Side-chain edits in a minibinder against a Thorarchaeota Ssb-like OB-fold protein

The target is the single-stranded DNA binding protein Ssb-like OB fold domain-containing protein from Thorarchaeota archaeon, possibly one domain of it.

Target sequence: MISETRKVDIAELEPKMGDINVSFKVLEKGEINEVTSRSDGSTHRVTDAVVGDSTGTVVIPLWDDSIENLEIGTTYELTNAHTGLFRGNLRLKFGRESELKNVDEEIEEVDFDNDMSQASHDRRRSNRW

Starting binder, 68 residues: NRYERLMRNRRKELIFLMRRRGVSKDEAESTVARLSDPDALEFLERFRKTPPGKSAALLAEAMRRARQ

Predicted starting complex, target first:
């Protein structure tokens, strides 16, 4: 029996999760930065977006066309997502097989007081330095 | 009722957006509390459409409106 993808609330996110489905409302897109790949000279655009549900908020980096495809104020389901850490802070991430879907079940209320991306998971080892 | 619950959450969203742009928690909460429902909705939509780095004039306007 293969039941690998599960719906997960933002407050349940932890580092190193994979193959999860997360529904969220897009709250903010940050400044767009350009990054040039050292390997092939191609340029990419990236921004950090904040997304939320009734349990909390989390940061998700958006790359290239995803920046325009996600609209502030709109609810999406992201399938087969992953989590990771950036400088010790939790991030939601697109996976290789992720799909983004509009959903009928709009998120009307967000818990703005539970920022899952502000928790540090490796801070103590870094602070020794 | 549902309108009141949703409007409270919208005010929380506006506070969130102002704080992400450098306004202290106390000042953002005070500002949004003084805005009428129509003004809070107006600024929520305007902040959603304004990049964080280009928000200074919008912030000043929201604070001026809140003092009226």
């Amino acid at each position: 029996m293969i039941s690998e993808t599960r719906k997960v609330d933002i407050a349940e996110l932890e580092p190193k999760m994979g193959d999860i489905n997360v529904s969220f409302k897009v709250l903010e897109k940050g400044e767009i930065n350009e990054v040039t790949s050292r390997s092939d000279g191609s340029t990419h655009r990236v921004t950090d977006a904040v997304v939320g549900d009734s349990t909390g908020t989390v940061v998700i980096p958006l790359w290239d066309d995803s920046i325009e495809n996600l609209e502030i104020g709109t609810t999406y389901e992201l399938t087969n997502a992953h989590t990771g850490l950036f400088r010790g802070n939790l991030r939601l991430k697109f996976g290789r097989e992720s799909e983004l879907k509009n959903v009928d079940e709009e998120i009307e209320e967000v818990d703005f007081d539970n920022d899952m991306s502000q928790a540090s998971h490796d801070r103590r080892r870094s602070n020794r330095w | 009722n549902r309108y009141e619950r949703l409007m409270r959450n919208r005010r929380k969203e506006l506070i969130f957006l102002m704080r992400r742009r450098g306004v202290s928690k106390d000042e953002a909460e005070s500002t949004v509390a003084r805005l009428s429902d129509p003004d809070a909705l107006e600024f929520l939509e305007r902040f959603r459409k304004t990049p964080p780095g280009k928000s200074a004039a919008l912030l000043a306007e929201a604070m001026r409106r809140a003092r009226q």

Every structure here, and every verdict on whether an edit helped or hurt binding, is a computed prediction that nobody has checked by measurement.

When N9K was modeled in the starting design, the complex with the target was predicted to be destabilized, by a clear margin. Binder N9 is on helix 1, where it lay against target E109 and its side chain hydrogen-bonded to the backbone of V110, both in a target loop. K9 kept the E109 contact but lost that hydrogen bond. The salt bridges from binder R2 to E108 and binder R5 to E109 also disappeared, while binder P52 gained a contact with E28. My inference is that the lost polar contacts cost more than the new one returned. N9 stayed.

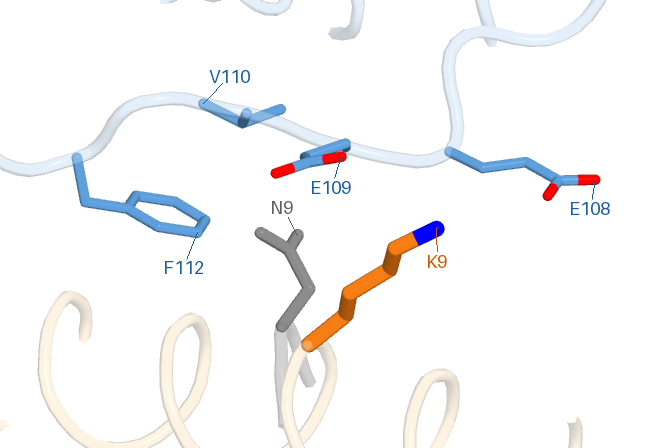
Close-up of N9K, with the old side chain gray, the new one orange and target residues E108, E109, V110 and F112 blue. Here and below, any dashes link polar atoms that lie close in one sampled model; some don't hold up in repeat predictions, and the text doesn't count them.

What the R21H mutant does to binding, relative to the working design (still the starting sequence), is reduce it strongly, according to the prediction. Binder R21, further along helix 1, formed a salt bridge with E28 on a target strand. H21 had no lasting contact with the target at all. Histidine is shorter than arginine and mostly uncharged at neutral pH, so it is probably a poor substitute opposite an acidic residue. R21 was kept.

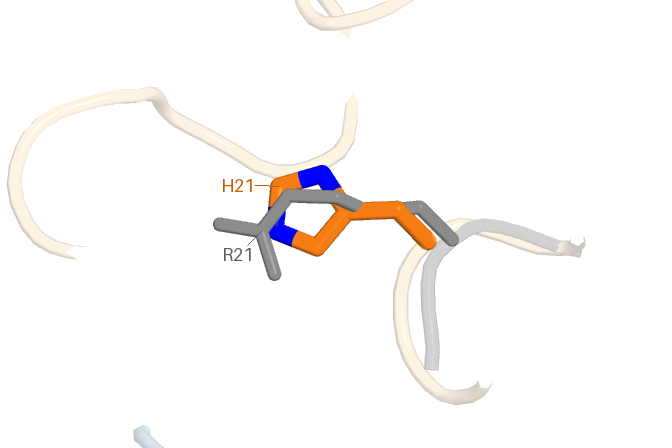
Close-up of R21H, with the old binder laid onto the new pose; no target residue is close enough to be drawn.

For binding to the target, K12Y was predicted to be harmful, again clearly. Binder K12 is on helix 1 and rested against F112 in a target loop. Y12 did the same, so the contacts at this position don't explain the drop. The one recorded loss was elsewhere: the backbone of binder G53, in a loop, no longer hydrogen-bonded to target E31. Whether that accounts for the result is uncertain. The working design kept K12.

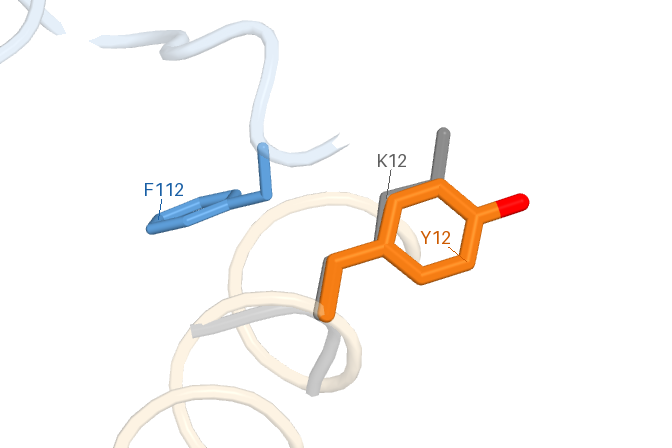
Close-up of K12Y beside target residue F112.

In the R5K mutant, recognition of the target was predicted to be clearly poorer. Binder R5, near the start of helix 1, both lay against E109 and formed a salt bridge with it. K5 only grazed that residue and made no salt bridge. Both side chains are positive, so charge alone evidently wasn't enough; the likely problem is the contact that lysine failed to keep. R5 remained in place.

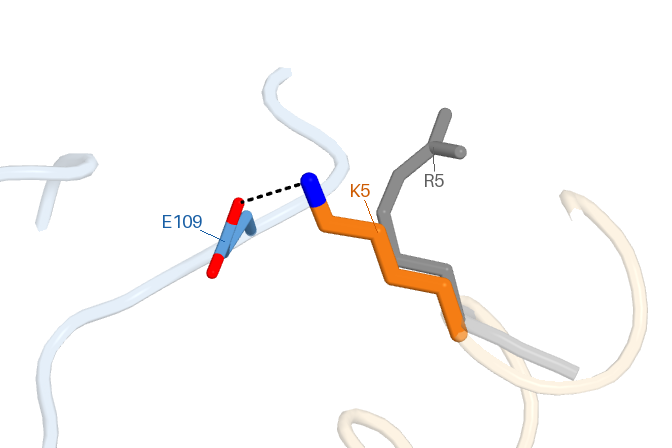
Close-up of R5K beside target residue E109.

When E13L was modeled, the complex with the target was predicted to be strongly destabilized. Binder E13 is on helix 1 and rested against F112. With leucine there, the model offered no trustworthy placement of the binder, so there are no new contacts to interpret. Leucine is greasy enough to sit beside a phenylalanine, but it gives up glutamate's negative charge, and that may matter with the positive K25 in this part of the target. E13 stayed.

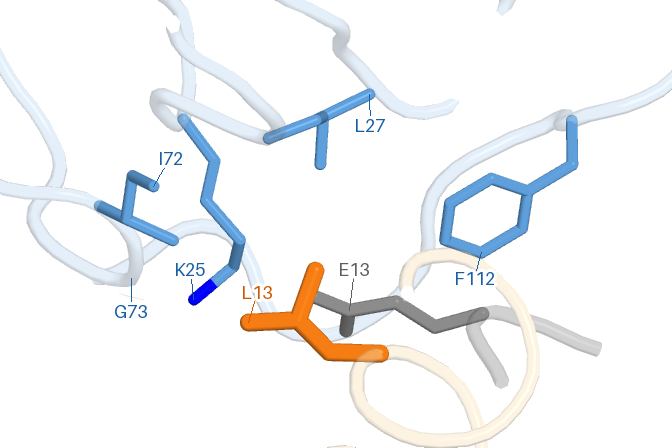
Close-up of E13L with target residues K25, L27, I72, G73 and F112.

What the E13K mutant does to binding, relative to the working design, is reduce it, by a plain margin in the prediction. K13 still lay against F112, and binder R48 on helix 3 was no longer uncomfortably close to K25, which is also positive. That relief didn't rescue the mutant. Since leucine and lysine both remove the negative charge at 13, its loss is a reasonable common suspect. The working design was unchanged.

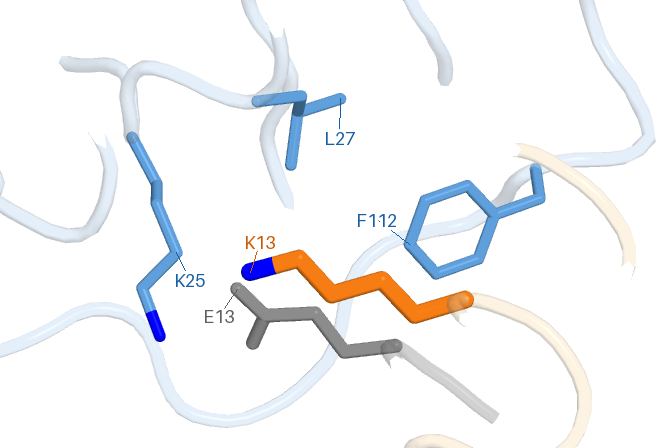
Close-up of E13K with target residues K25, L27 and F112.

For binding to the target, E13Y/F16I was predicted to be harmful, and by a lot. Binder F16 is on helix 1, and its ring lay against L27 and V50 on the target's strands and F112 in the loop. The double mutant gave no dependable pose, so the new contacts at both positions are unknown. Isoleucine is smaller than phenylalanine and not aromatic, which may have weakened that greasy patch, but the pair can't tell us which edit did the damage. Neither was carried forward.

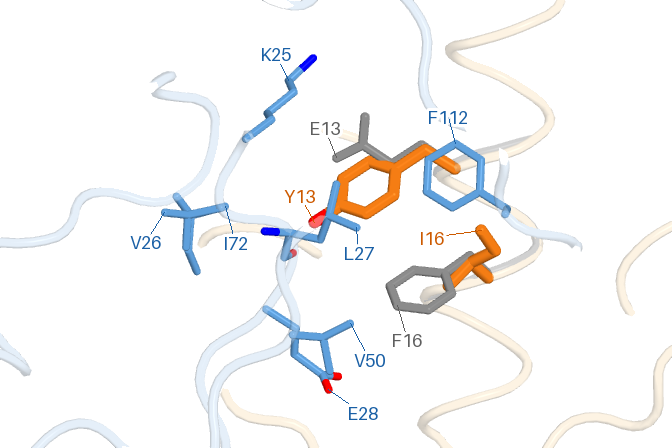
Close-up of E13Y and F16I, laid onto the earlier design's pose, with target residues K25, V26, L27, E28, V50, I72 and F112.

In the R20D mutant, recognition of the target was predicted to be far poorer. Binder R20, on helix 1, lay against E28 and formed a salt bridge with it. Aspartate reverses the charge, setting acid against acid, and the likely repulsion is a simple explanation. The modeled complex no longer settled into a position worth reading contacts from. R20 was retained.

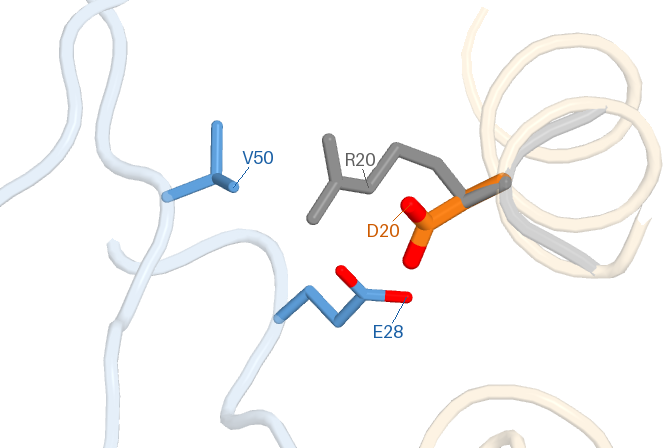
Close-up of R20D, laid onto the earlier design's pose, with target residues E28 and V50.

When N9W/R48L was modeled, the complex with the target was predicted to be strongly destabilized. N9 had its contact with E109 and its hydrogen bond to the V110 backbone; R48 lay against I72 in a target loop, despite its like charge near K25. The prediction was too unsure to show what W9 or L48 touched. Tryptophan is much bulkier than asparagine and can't replace its amide, but that is only a possible part of the story, because the edits weren't separated. Both were dropped.

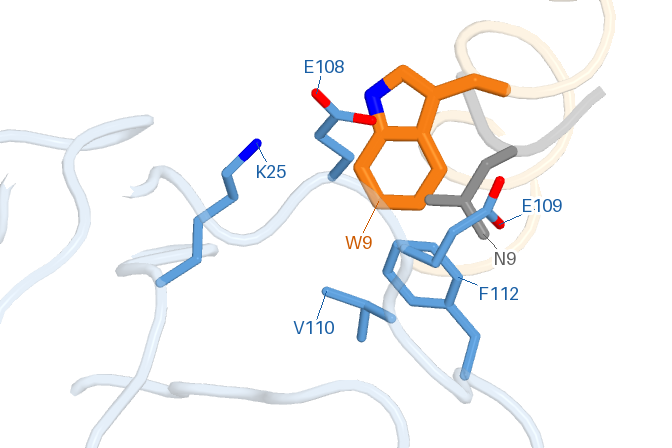
Close-up of N9W with target residues K25, E108, E109, V110 and F112.

What the L6R/R48F mutant does to binding, relative to the working design, is reduce it severely, as predicted. Binder L6, on helix 1, had rested against E108, and R48 against I72. On paper, an arginine near E108 and a phenylalanine near I72 both look sensible. The model nonetheless found no convincing pose, and the available contacts don't say why or which edit was responsible. L6 and R48 both stayed.

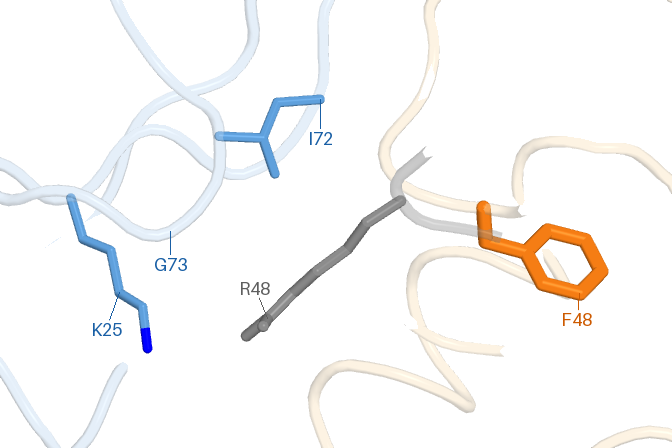
Close-up of R48F with target residues K25, I72 and G73.

For binding to the target, E13L/F16M was predicted to be very harmful. Once more there was no reliable pose, so the contacts of L13 and M16 can't be read. E13L had already done badly alone, so this result needn't say much about methionine. M16 is greasy but lacks the flat aromatic ring of F16, which is at best a partial explanation. The working design still had E13 and F16.

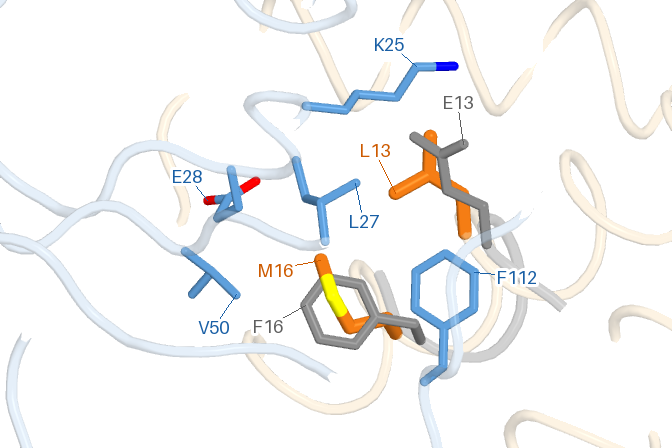
Close-up of E13L and F16M with target residues K25, L27, E28, V50 and F112.

In the R5Y mutant, recognition of the target was predicted to be clearly better. R5's contact and salt bridge with E109 gave way to Y5 lying against neighboring E108. N9 also gained a contact with E108, and P52 gained contacts with E28 and G30. The cost was R2's salt bridge with E108 and N9's hydrogen bond to the V110 backbone. N9K had lost the same polar contacts, so none looks indispensable by itself; the aromatic ring's packing may have made up for them here. Y5 was carried forward.

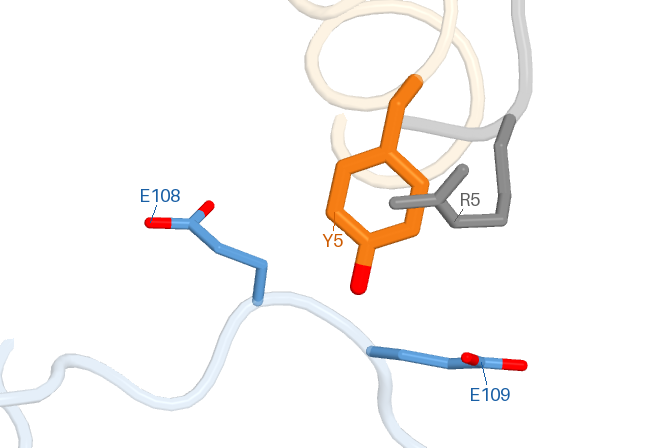
Close-up of R5Y with target residues E108 and E109.

When N9R/G53N was modeled on the working design, now with Y5, the complex with the target was predicted to be strongly destabilized. R9 kept N9's contacts with E108 and E109 and added a side-chain hydrogen bond to the backbone of E108. N53 lay against E31, where G53 had used its backbone to hydrogen-bond. Meanwhile, L6 lost its contact with E108, and E13 lost a salt bridge with K25. Those losses may have outweighed the local gains, though the two edits can't be judged separately. Neither was kept.

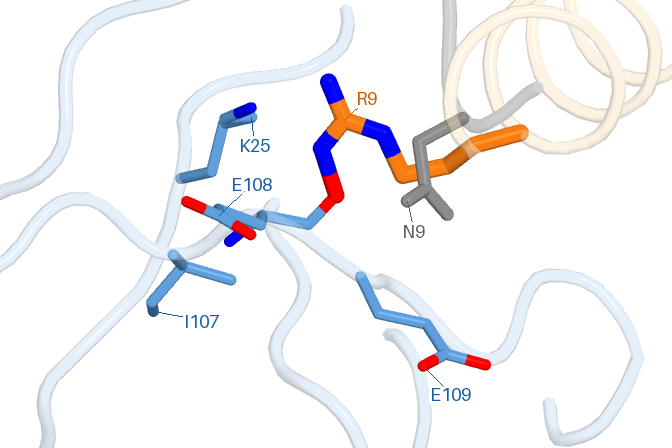
Close-up of N9R with target residues K25, I107, E108 and E109.

What the E13P/P52H mutant does to binding, relative to the working design, is reduce it sharply, by prediction. E13 had its salt bridge with K25 and its contact with F112, while P52, in a loop, lay against E28 and G30. No pose was firm enough to give replacement contacts. Proline tends to disrupt helices, and position 13 is on helix 1, so P13 is a plausible culprit; the effect of H52 remains unknown. Both edits were discarded.

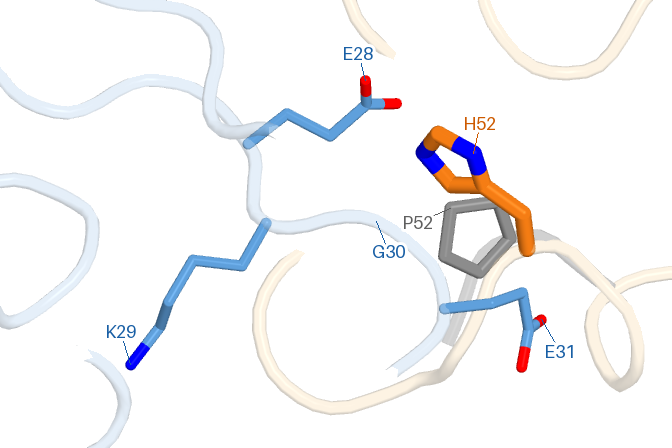
Close-up of P52H, laid onto the earlier design's pose, with target residues E28, K29, G30 and E31.

For binding to the target, P51V was predicted to be clearly beneficial. Binder P51, in the loop, had only brushed E31, whereas V51 lay properly against it. Elsewhere, L17 lost its contact with E28, P52 lost G30, and G53 lost its backbone hydrogen bond to E31. On a simple count that isn't an obvious gain, so the contacts explain the result only partly. V51 joined Y5 in the working design.

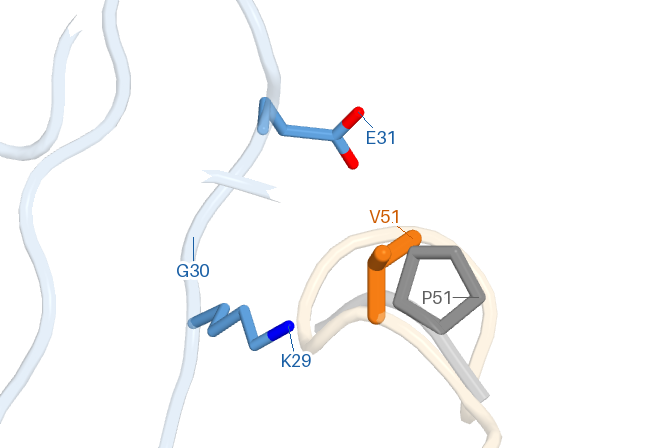
Close-up of P51V with target residues K29, G30 and E31.

In the F16W/V51K mutant, recognition of the target was predicted to be clearly better. W16 kept F16's contacts with L27, V50 and F112 and added E28. K51 gave up most of V51's contact with E31, and binder R10, on helix 1, gained a salt bridge with E108. Tryptophan's larger aromatic surface is a likely contributor, but the edits were made together, so the credit can't be assigned. Both were carried forward.

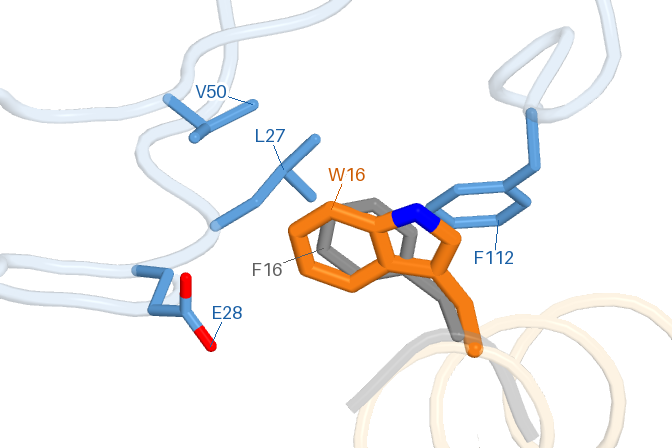
Close-up of F16W with target residues L27, E28, V50 and F112.

That last mutant is the overall best, and it is predicted to bind far better than the start. It differs by R5Y, F16W and P51K, the last reached by way of valine.

Final binder: NRYEYLMRNRRKELIWLMRRRGVSKDEAESTVARLSDPDALEFLERFRKTKPGKSAALLAEAMRRARQ

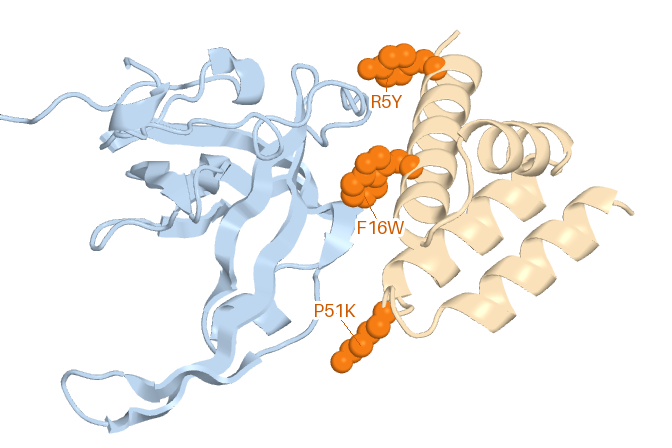
The whole final complex, with the target pale blue, the binder pale orange and the side chains that differ from the start shown as orange spheres.

As for what this target wants, the predictions favor a helix 1 that combines a broad aromatic residue with well-placed charges. Position 16 carries the greasy contact with L27, V50 and F112. It seems to want a large aromatic; isoleucine and methionine fared badly, but only alongside edits at 13. Position 5 favored tyrosine over arginine, and lysine was worse than arginine.

Keep glutamate at 13, near K25 and F112: leucine and lysine each failed alone, and tyrosine and proline failed in pairs. Keep arginine at 20 to face E28, and avoid an acid there. Arginine at 21 also looks worth keeping, although it isn't among the final complex's main contacts. Asparagine at 9 beat lysine directly, while tryptophan and arginine were tested only in combinations. Lysine at 12 was favored over tyrosine, for reasons the contacts don't show.

The loop is less settled. Valine beat proline at 51, and lysine was accepted there together with W16. Positions 6, 48, 52 and 53 were never tested alone, so the safest reading is to leave them as they are until single edits say more.